Designing a minibinder for a Rhodococcus dehydratase domain

The starting design is a 65-residue minibinder with two helices, set against a FAS1-like dehydratase domain-containing protein from Rhodococcus. All structures and binding effects here are computed predictions, not measurements.

Target sequence: MRSVIGTEFASSTSFPVAESDIRRWAMAVHYPEPPPARYWDTSDGHTLTAPPDFNPFAWMTTAGPDPQPGIYDPDKNFKKLGVEGAGLTRQVNGGIEVEYGVPIRAGDVVHSSSNISALTEREGKLGLMLFTTTETIWTNQDGDEVRRTKMTIIRY

Starting binder: SNFSPKTLRAYIRKTIPQIAVNRLRIWDQEAKPDSKKTRKYIKFYREEIEFLEEELEAYKEELRQ

Modelled complex:
Amino acid sequence: MRSVIGTEFASSTSFPVAESDIRRWAMAVHYPEPPPARYWDTSDGHTLTAPPDFNPFAWMTTAGPDPQPGIYDPDKNFKKLGVEGAGLTRQVNGGIEVEYGVPIRAGDVVHSSSNISALTEREGKLGLMLFTTTETIWTNQDGDEVRRTKMTIIRY
Amino acid sequence: SNFSPKTLRAYIRKTIPQIAVNRLRIWDQEAKPDSKKTRKYIKFYREEIEFLEEELEAYKEELRQ
Repeated sequence: MRSVIGTEFASSTSFPVAESDIRRWAMAVHYPEPPPARYWDTSDGHTLTAPPDFNPFAWMTTAGPDPQPGIYDPDKNFKKLGVEGAGLTRQVNGGIEVEYGVPIRAGDVVHSSSNISALTEREGKLGLMLFTTTETIWTNQDGDEVRRTKMTIIRY
Repeated sequence: SNFSPKTLRAYIRKTIPQIAVNRLRIWDQEAKPDSKKTRKYIKFYREEIEFLEEELEAYKEELRQ
């Protein structure tokens, strides 16, 4: 299992971010309240900027025209790297860190790369516990870092 | 949980967009002709929102303590 640390297991590239993507996202995040009026500013020279937590992959359009609700397989990332999964079925959050870089603006293309950055096994009161930390890095078309997320999942 | 306030705020900040994403997916299905498939997807996304709202409230409650 540790031999897969640092190896990319997933990548994706967004379509160019549309202004309507940012507006619809703002509507959904603020629902049922009206979103800030700045998202409808059409002044000359104004380039619409997404809020820091905007997800350009939210519509799943890179998965195709009719994306299905996901079926979760916790061993999927290990299988992509050619290793057999642990078979542990229960999962809880073990921590998260997010570093924000340059903002996403309308017209940007966002590249996503994910790797397993840490694996730890521990014996606990509930038996074997597997701590998996995934690092996901977003960069824009200029190579600037947009967001870096480390997320730890505990399986047992 | 034993999460620090910084970690709890990060989970809250992550969970809010997840709820929004599921809401967007419901709206996309509602824009289509009503069918057994659209009803199934809407049900799935609504259940996801309920779960995420429960998680969000739990994080907020833990942060208040």

The binder's first helix makes most of the contacts. Its Y11 and K14 lie against the target's strands around I96, and its R13 pairs with target D53. Further along, binder A20, L24 and W27 meet a target helix that includes W25 and A28. The binder's second helix reaches the target loop from D66 to P69, and also target N93.

Each step mutates the reference, meaning the best design so far, and is compared with it. Mutations always refer to the binder.

1. Do K14H and Y41N leave binding intact? Yes, and they are predicted to improve it. Histidine keeps the lysine's contacts with target I96 and M151. Where tyrosine lay against target Q68 and P69, asparagine hydrogen-bonds to Q68 and still touches P69. Elsewhere, binder A20 reaches target W25, binder K32 forms a salt bridge with target D66, and binder K37 meets target Q68. This step cannot divide the credit between the mutations, and both enter the reference.

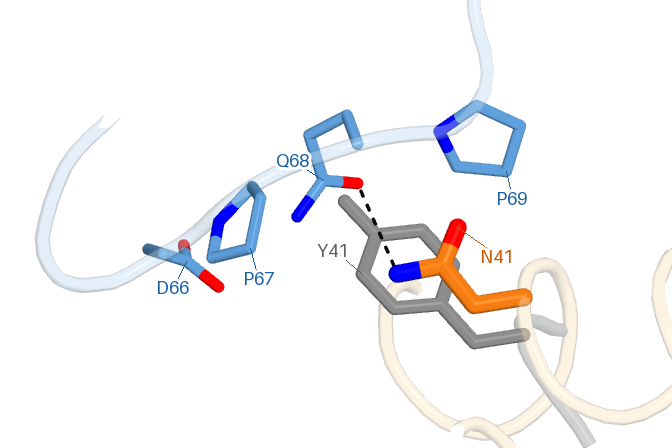
Y41N beside target D66, P67, Q68 and P69, with the old side chain in gray, the new one in orange and target residues in blue. Here and below, any dashes link polar atoms that lie close in one sampled model; the discussion ignores those that don't recur across predictions.

2. Does A20M disrupt association with the target? Yes, severely, in the prediction. Alanine nestles against target W25, A28 and V29, whereas methionine reaches only V29. Binder R23 also loses target Y31, and binder W27 loses target M27. The longer side chain probably holds the helices apart, and alanine stays.

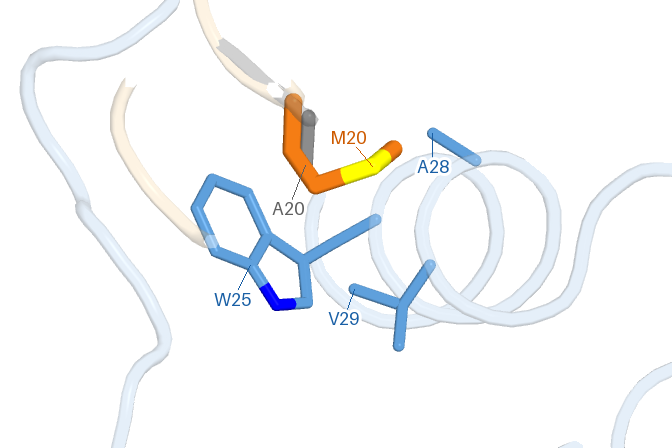
A20M with target W25, A28 and V29.

3. Is R13Y with E55D an upgrade? No, it is a predicted downgrade. Arginine makes a salt bridge with target D53 and a hydrogen bond to target Y100, while the uncharged tyrosine only grazes D53. Binder E55 hardly reaches target N93, and aspartate has no lasting contact. Losing arginine's bonds is the likelier cause, though the mutations are not separated. Neither is kept.

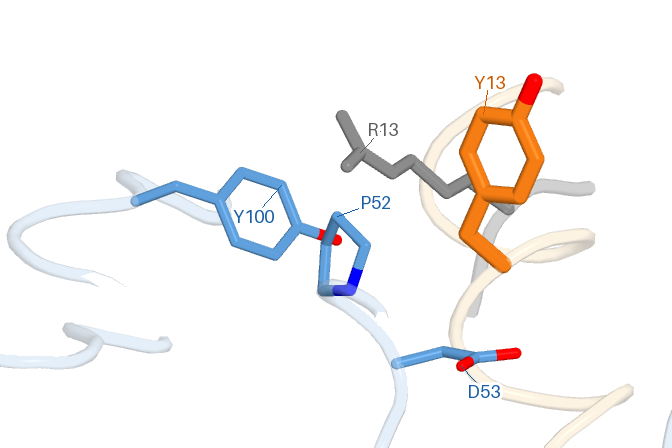
R13Y with target P52, D53 and Y100.

4. Does L24R leave binding intact? No, predicted binding is badly impaired. Leucine sits among target R24, W25, A28 and W59. The new arginine touches W59 and hydrogen-bonds to its backbone, but brings a positive charge close to the target's own R24. Binder P17, A20 and W27 lose contacts too. Repulsion and lost hydrophobic packing plausibly outweigh the new bond, so leucine remains.

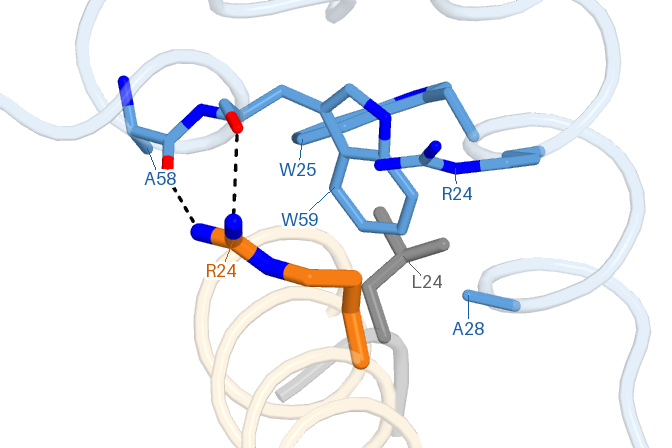
L24R with target R24, W25, A28, A58 and W59.

5. Does P17S disrupt association? No, the modelled association is stronger. Proline touches target W25 and D53. Serine keeps only W25, while binder R13 now rests against D53 as well as pairing with its charge. Proline lacks the backbone NH that a helix uses for hydrogen bonding, so serine may let this stretch settle more comfortably. P17S joins the reference.

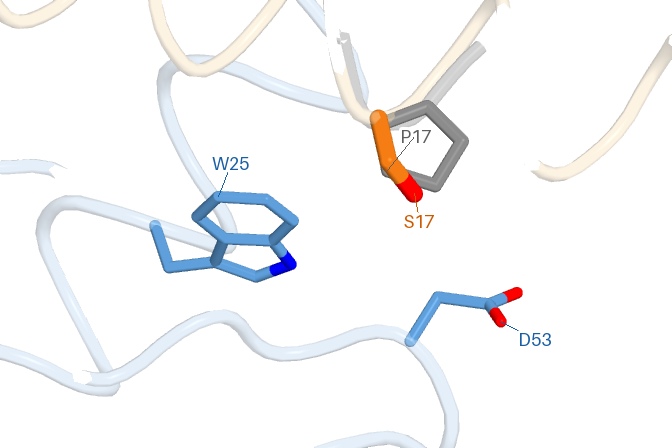
P17S with target W25 and D53.

6. Is L24W with W27V an upgrade? No, it is computed to be a large downgrade. Tryptophan at 24 hydrogen-bonds to the backbone of target R24 but gives up leucine's contact with target W25, which binder A20 also loses. At 27, tryptophan covers target M27, A28 and Y31, and the much shorter valine holds on to none of them. Either mutation could contribute, and both are dropped.

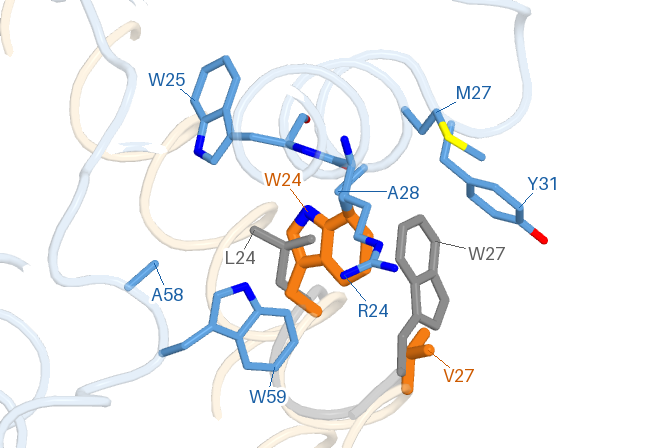
L24W and W27V with target R24, W25, M27, A28, Y31 and W59.

7. Does N41Y leave binding intact? Yes, predicted binding is essentially untouched. Like asparagine, the restored tyrosine hydrogen-bonds to target Q68 and contacts P69. It also leans on Q68, which binder K37 no longer touches. Since either residue serves here, K14H may have mattered more in step 1, although it is never tested alone. The reference keeps N41.

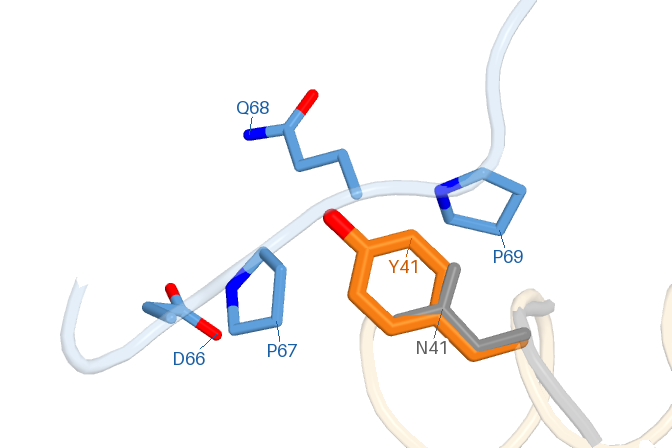
N41Y with target D66, P67, Q68 and P69.

8. Does A20F disrupt association? Yes, the predicted disruption is large. Phenylalanine, like methionine, touches target V29 but loses alanine's contacts with target W25 and A28. A flexible chain and a rigid ring give the same result, which suggests that this spot simply lacks room. Alanine stays.

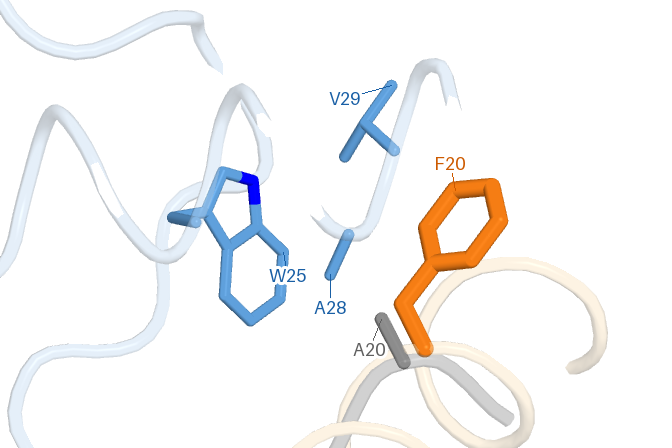
A20F with target W25, A28 and V29.

9. Is D28Q an upgrade? No, the prediction makes it more of a sidegrade. Binder D28 forms a salt bridge with target R24 in the starting design, but in the current reference it merely brushes target W59. Glutamine lies against W59 and hydrogen-bonds to its backbone. These added contacts bring no clear gain, and the mutation is not carried forward.

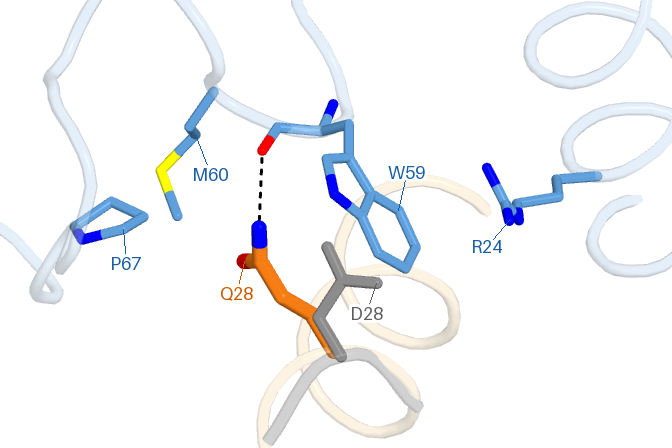
D28Q with target R24, W59, M60 and P67.

10. Do N41Y and F44H together leave binding intact? Yes, the computed result is about the same. Tyrosine again keeps the hydrogen bond to target Q68 and lies against Q68 and P69, while binder K37 loses Q68. Histidine takes over phenylalanine's contact with target P69. Flat rings often sit well against proline, and a more polar one seems acceptable here. The reference is unchanged.

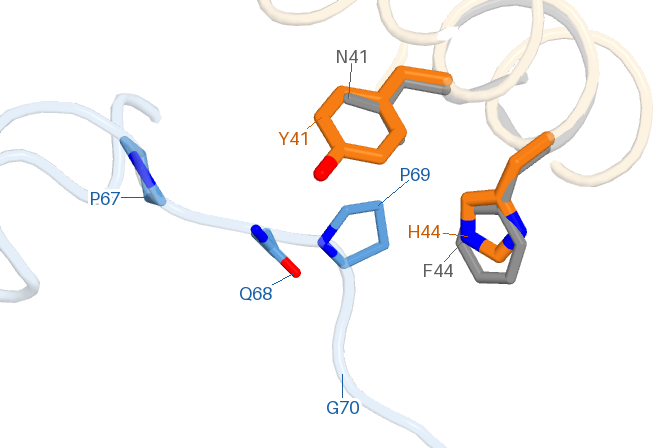
N41Y and F44H with target P67, Q68, P69 and G70.

11. Does W27F disrupt association? Yes, association is predicted to weaken. Tryptophan spans target M27, A28 and Y31, but phenylalanine retains only Y31. An aromatic ring alone is apparently not enough, and the site seems to need the reach of tryptophan's fused rings. That also fits the lost contacts with valine in step 6. W27 stays.

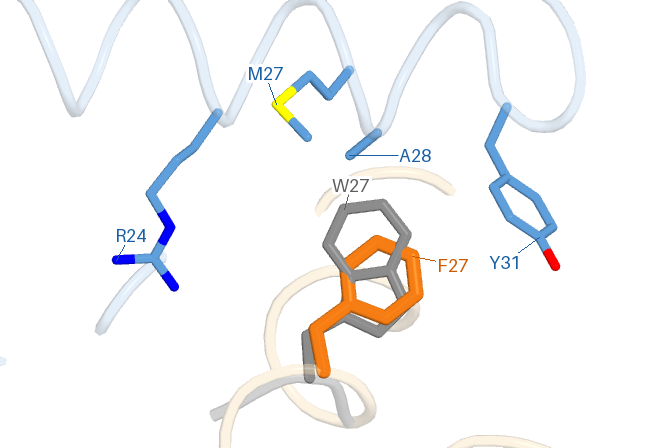
W27F with target R24, M27, A28 and Y31.

12. Is Y11F with Y45H an upgrade? No, it is a predicted sidegrade. Phenylalanine keeps tyrosine's contacts with target N93, G95 and I96 and adds M151, but has no hydroxyl to bond to the G95 backbone. Histidine at 45 only skims target P69, where tyrosine rested, and binder F3 loses target N93. The hydroxyl at 11 looks dispensable, perhaps offset by the extra packing. Neither mutation is adopted.

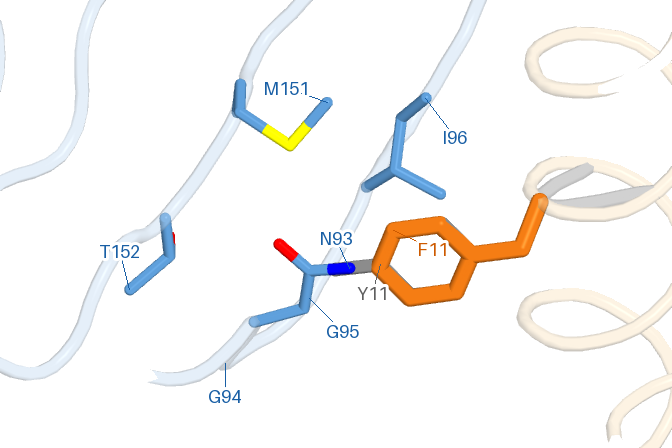
Y11F with target N93, G94, G95, I96 and M151.

13. Does Y59N leave binding intact? Yes, with little change in the prediction. The binder's Y59 hydrogen-bonds to target N93, whereas the shorter asparagine makes no persistent contact. Binder F3 meanwhile picks up target G95. The lost bond either contributes little or is compensated, and with nothing gained overall the reference keeps tyrosine.

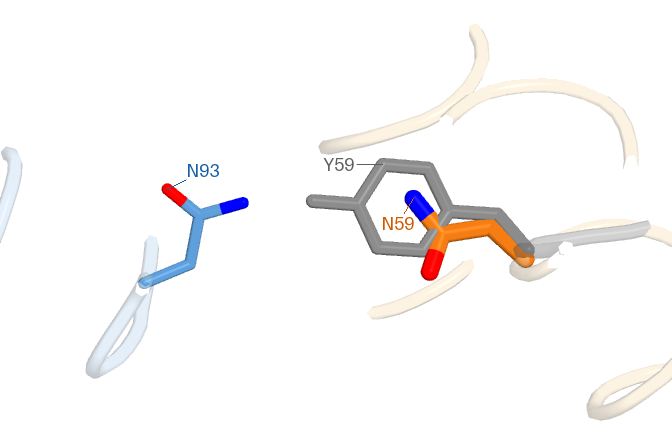
Y59N with target N93.

14. Does L24W on its own disrupt association? Yes, the modelled association is weaker. Tryptophan keeps leucine's contacts with target R24 and W59 but loses W25 and A28, probably because it is too bulky to sit as deeply. The setback is smaller than in step 6, suggesting that W27V added to the damage there. Leucine stays.

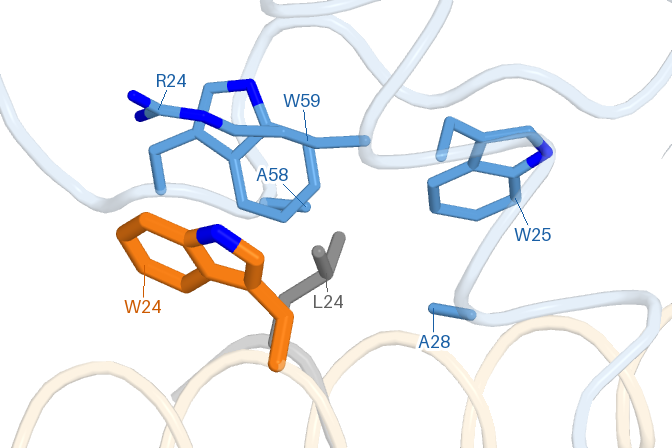
L24W with target R24, W25, A28, A58 and W59.

15. Is L24V with Y59Q an upgrade? No, the pair is predicted to be roughly level with the reference. Valine trades leucine's contacts with target R24, W25 and A28 for A58, while keeping target W59. Glutamine loses tyrosine's bond to target N93. Binder F3 gains target G95, and binder S17 hydrogen-bonds to the backbone of target D53. Position 24 seems to tolerate shrinking better than growing, at least in this pairing. Neither mutation is kept.

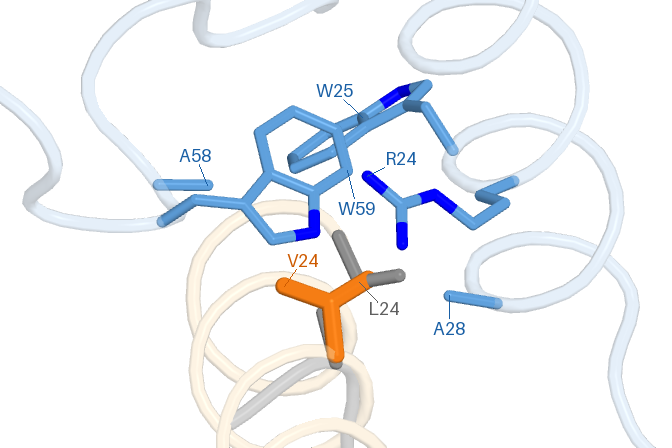
L24V with target R24, W25, A28, A58 and W59.

16. Do Y11H and R13H leave binding intact? No, they impair predicted binding. Histidine at 11 still touches target N93, G95 and I96 but loses the backbone hydrogen bond. Histidine at 13 hydrogen-bonds to target D53, without arginine's salt bridge or its hold on target Y100. Binder F3 shifts from target N93 to G95, and binder A10 meets target I96. Step 12 tolerated losing the bond at 11, so R13H is the stronger suspect, but both are discarded.

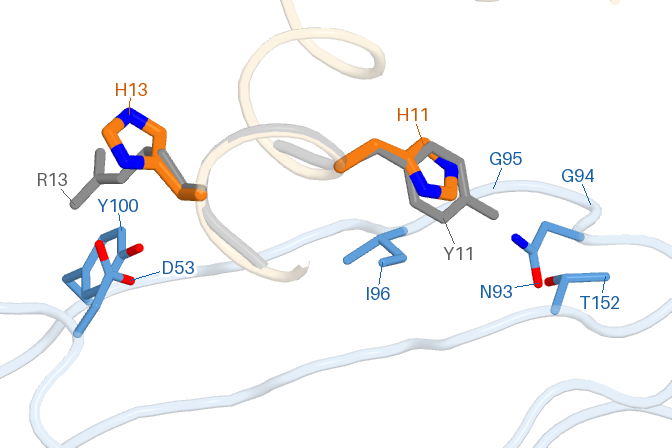
Y11H and R13H with target D53, N93, G95, I96 and Y100.

17. Do S17L and F44E disrupt association? Yes, the computed association weakens. Leucine keeps serine's contact with target W25 and also touches D53, as proline did. Glutamate still meets target P69, though without phenylalanine's ring. Binder R13 loses its hydrogen bond to target Y100, and binder K37 loses target Q68. Crowding near the arginine, a poorer partner for P69, or both could be responsible. The reference stands.

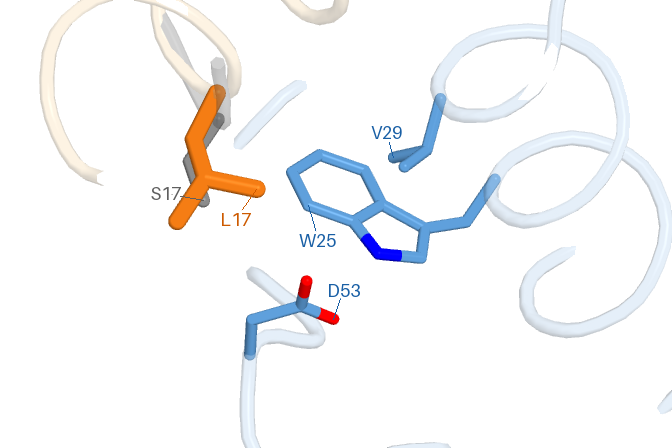
S17L with target W25, V29 and D53.

18. Is R13I with R23D an upgrade? No, the prediction is a downgrade. Isoleucine makes only glancing contact with target D53 and Y100 and cannot replace arginine's salt bridge or hydrogen bond. Binder R23 bonds to the backbone of target A28 and lies along target Y31, while the short, acidic aspartate keeps neither. Both losses plausibly count, and both arginines stay.

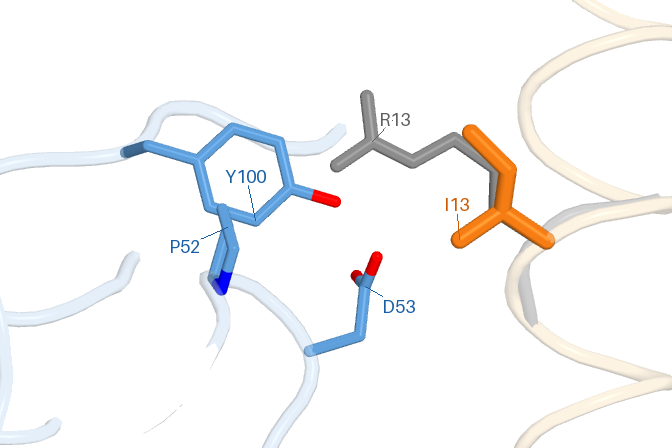
R13I with target P52, D53 and Y100.

The best design overall is the one from step 5, carrying K14H, P17S and Y41N. It is predicted to bind far better than the start, and its modelled interface is confident.

Final binder: SNFSPKTLRAYIRHTISQIAVNRLRIWDQEAKPDSKKTRKNIKFYREEIEFLEEELEAYKEELRQ

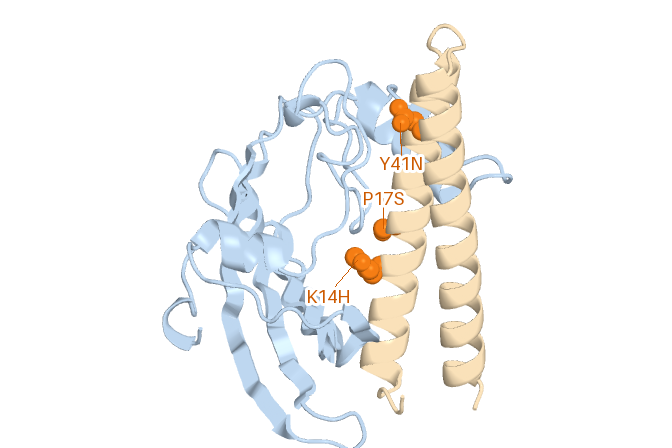
The final complex, with the target in pale blue, the binder in pale orange and side chains that differ from the start as orange spheres.

So what does this target want? The predictions favor a close fit between the binder's first helix and the target surface around W25, A28 and W59. That means tiny alanine at binder position 20, a modest hydrophobic side chain such as leucine at 24, and broad tryptophan at 27. They argue against bulk at 20, tryptophan or a positive charge at 24, and smaller side chains at 27.

Near target D53 and Y100, they favor arginine at binder position 13, although every replacement comes with a second mutation. Serine is preferred to proline at 17. The best design also has an aromatic ring at 11 and histidine at 14 against the target's strands, and arginine at 23 beside target Y31, though none of these is tested alone.

The remaining positions tested appear more forgiving. Binder position 41 takes asparagine or tyrosine beside target Q68, and 44 and 45 accept histidine near target P69, while glutamate at 44 is doubtful. Changes at binder positions 28 and 59 make little predicted difference. The predictions favor preserving the snug fit of the first helix over adding hydrogen bonds for their own sake.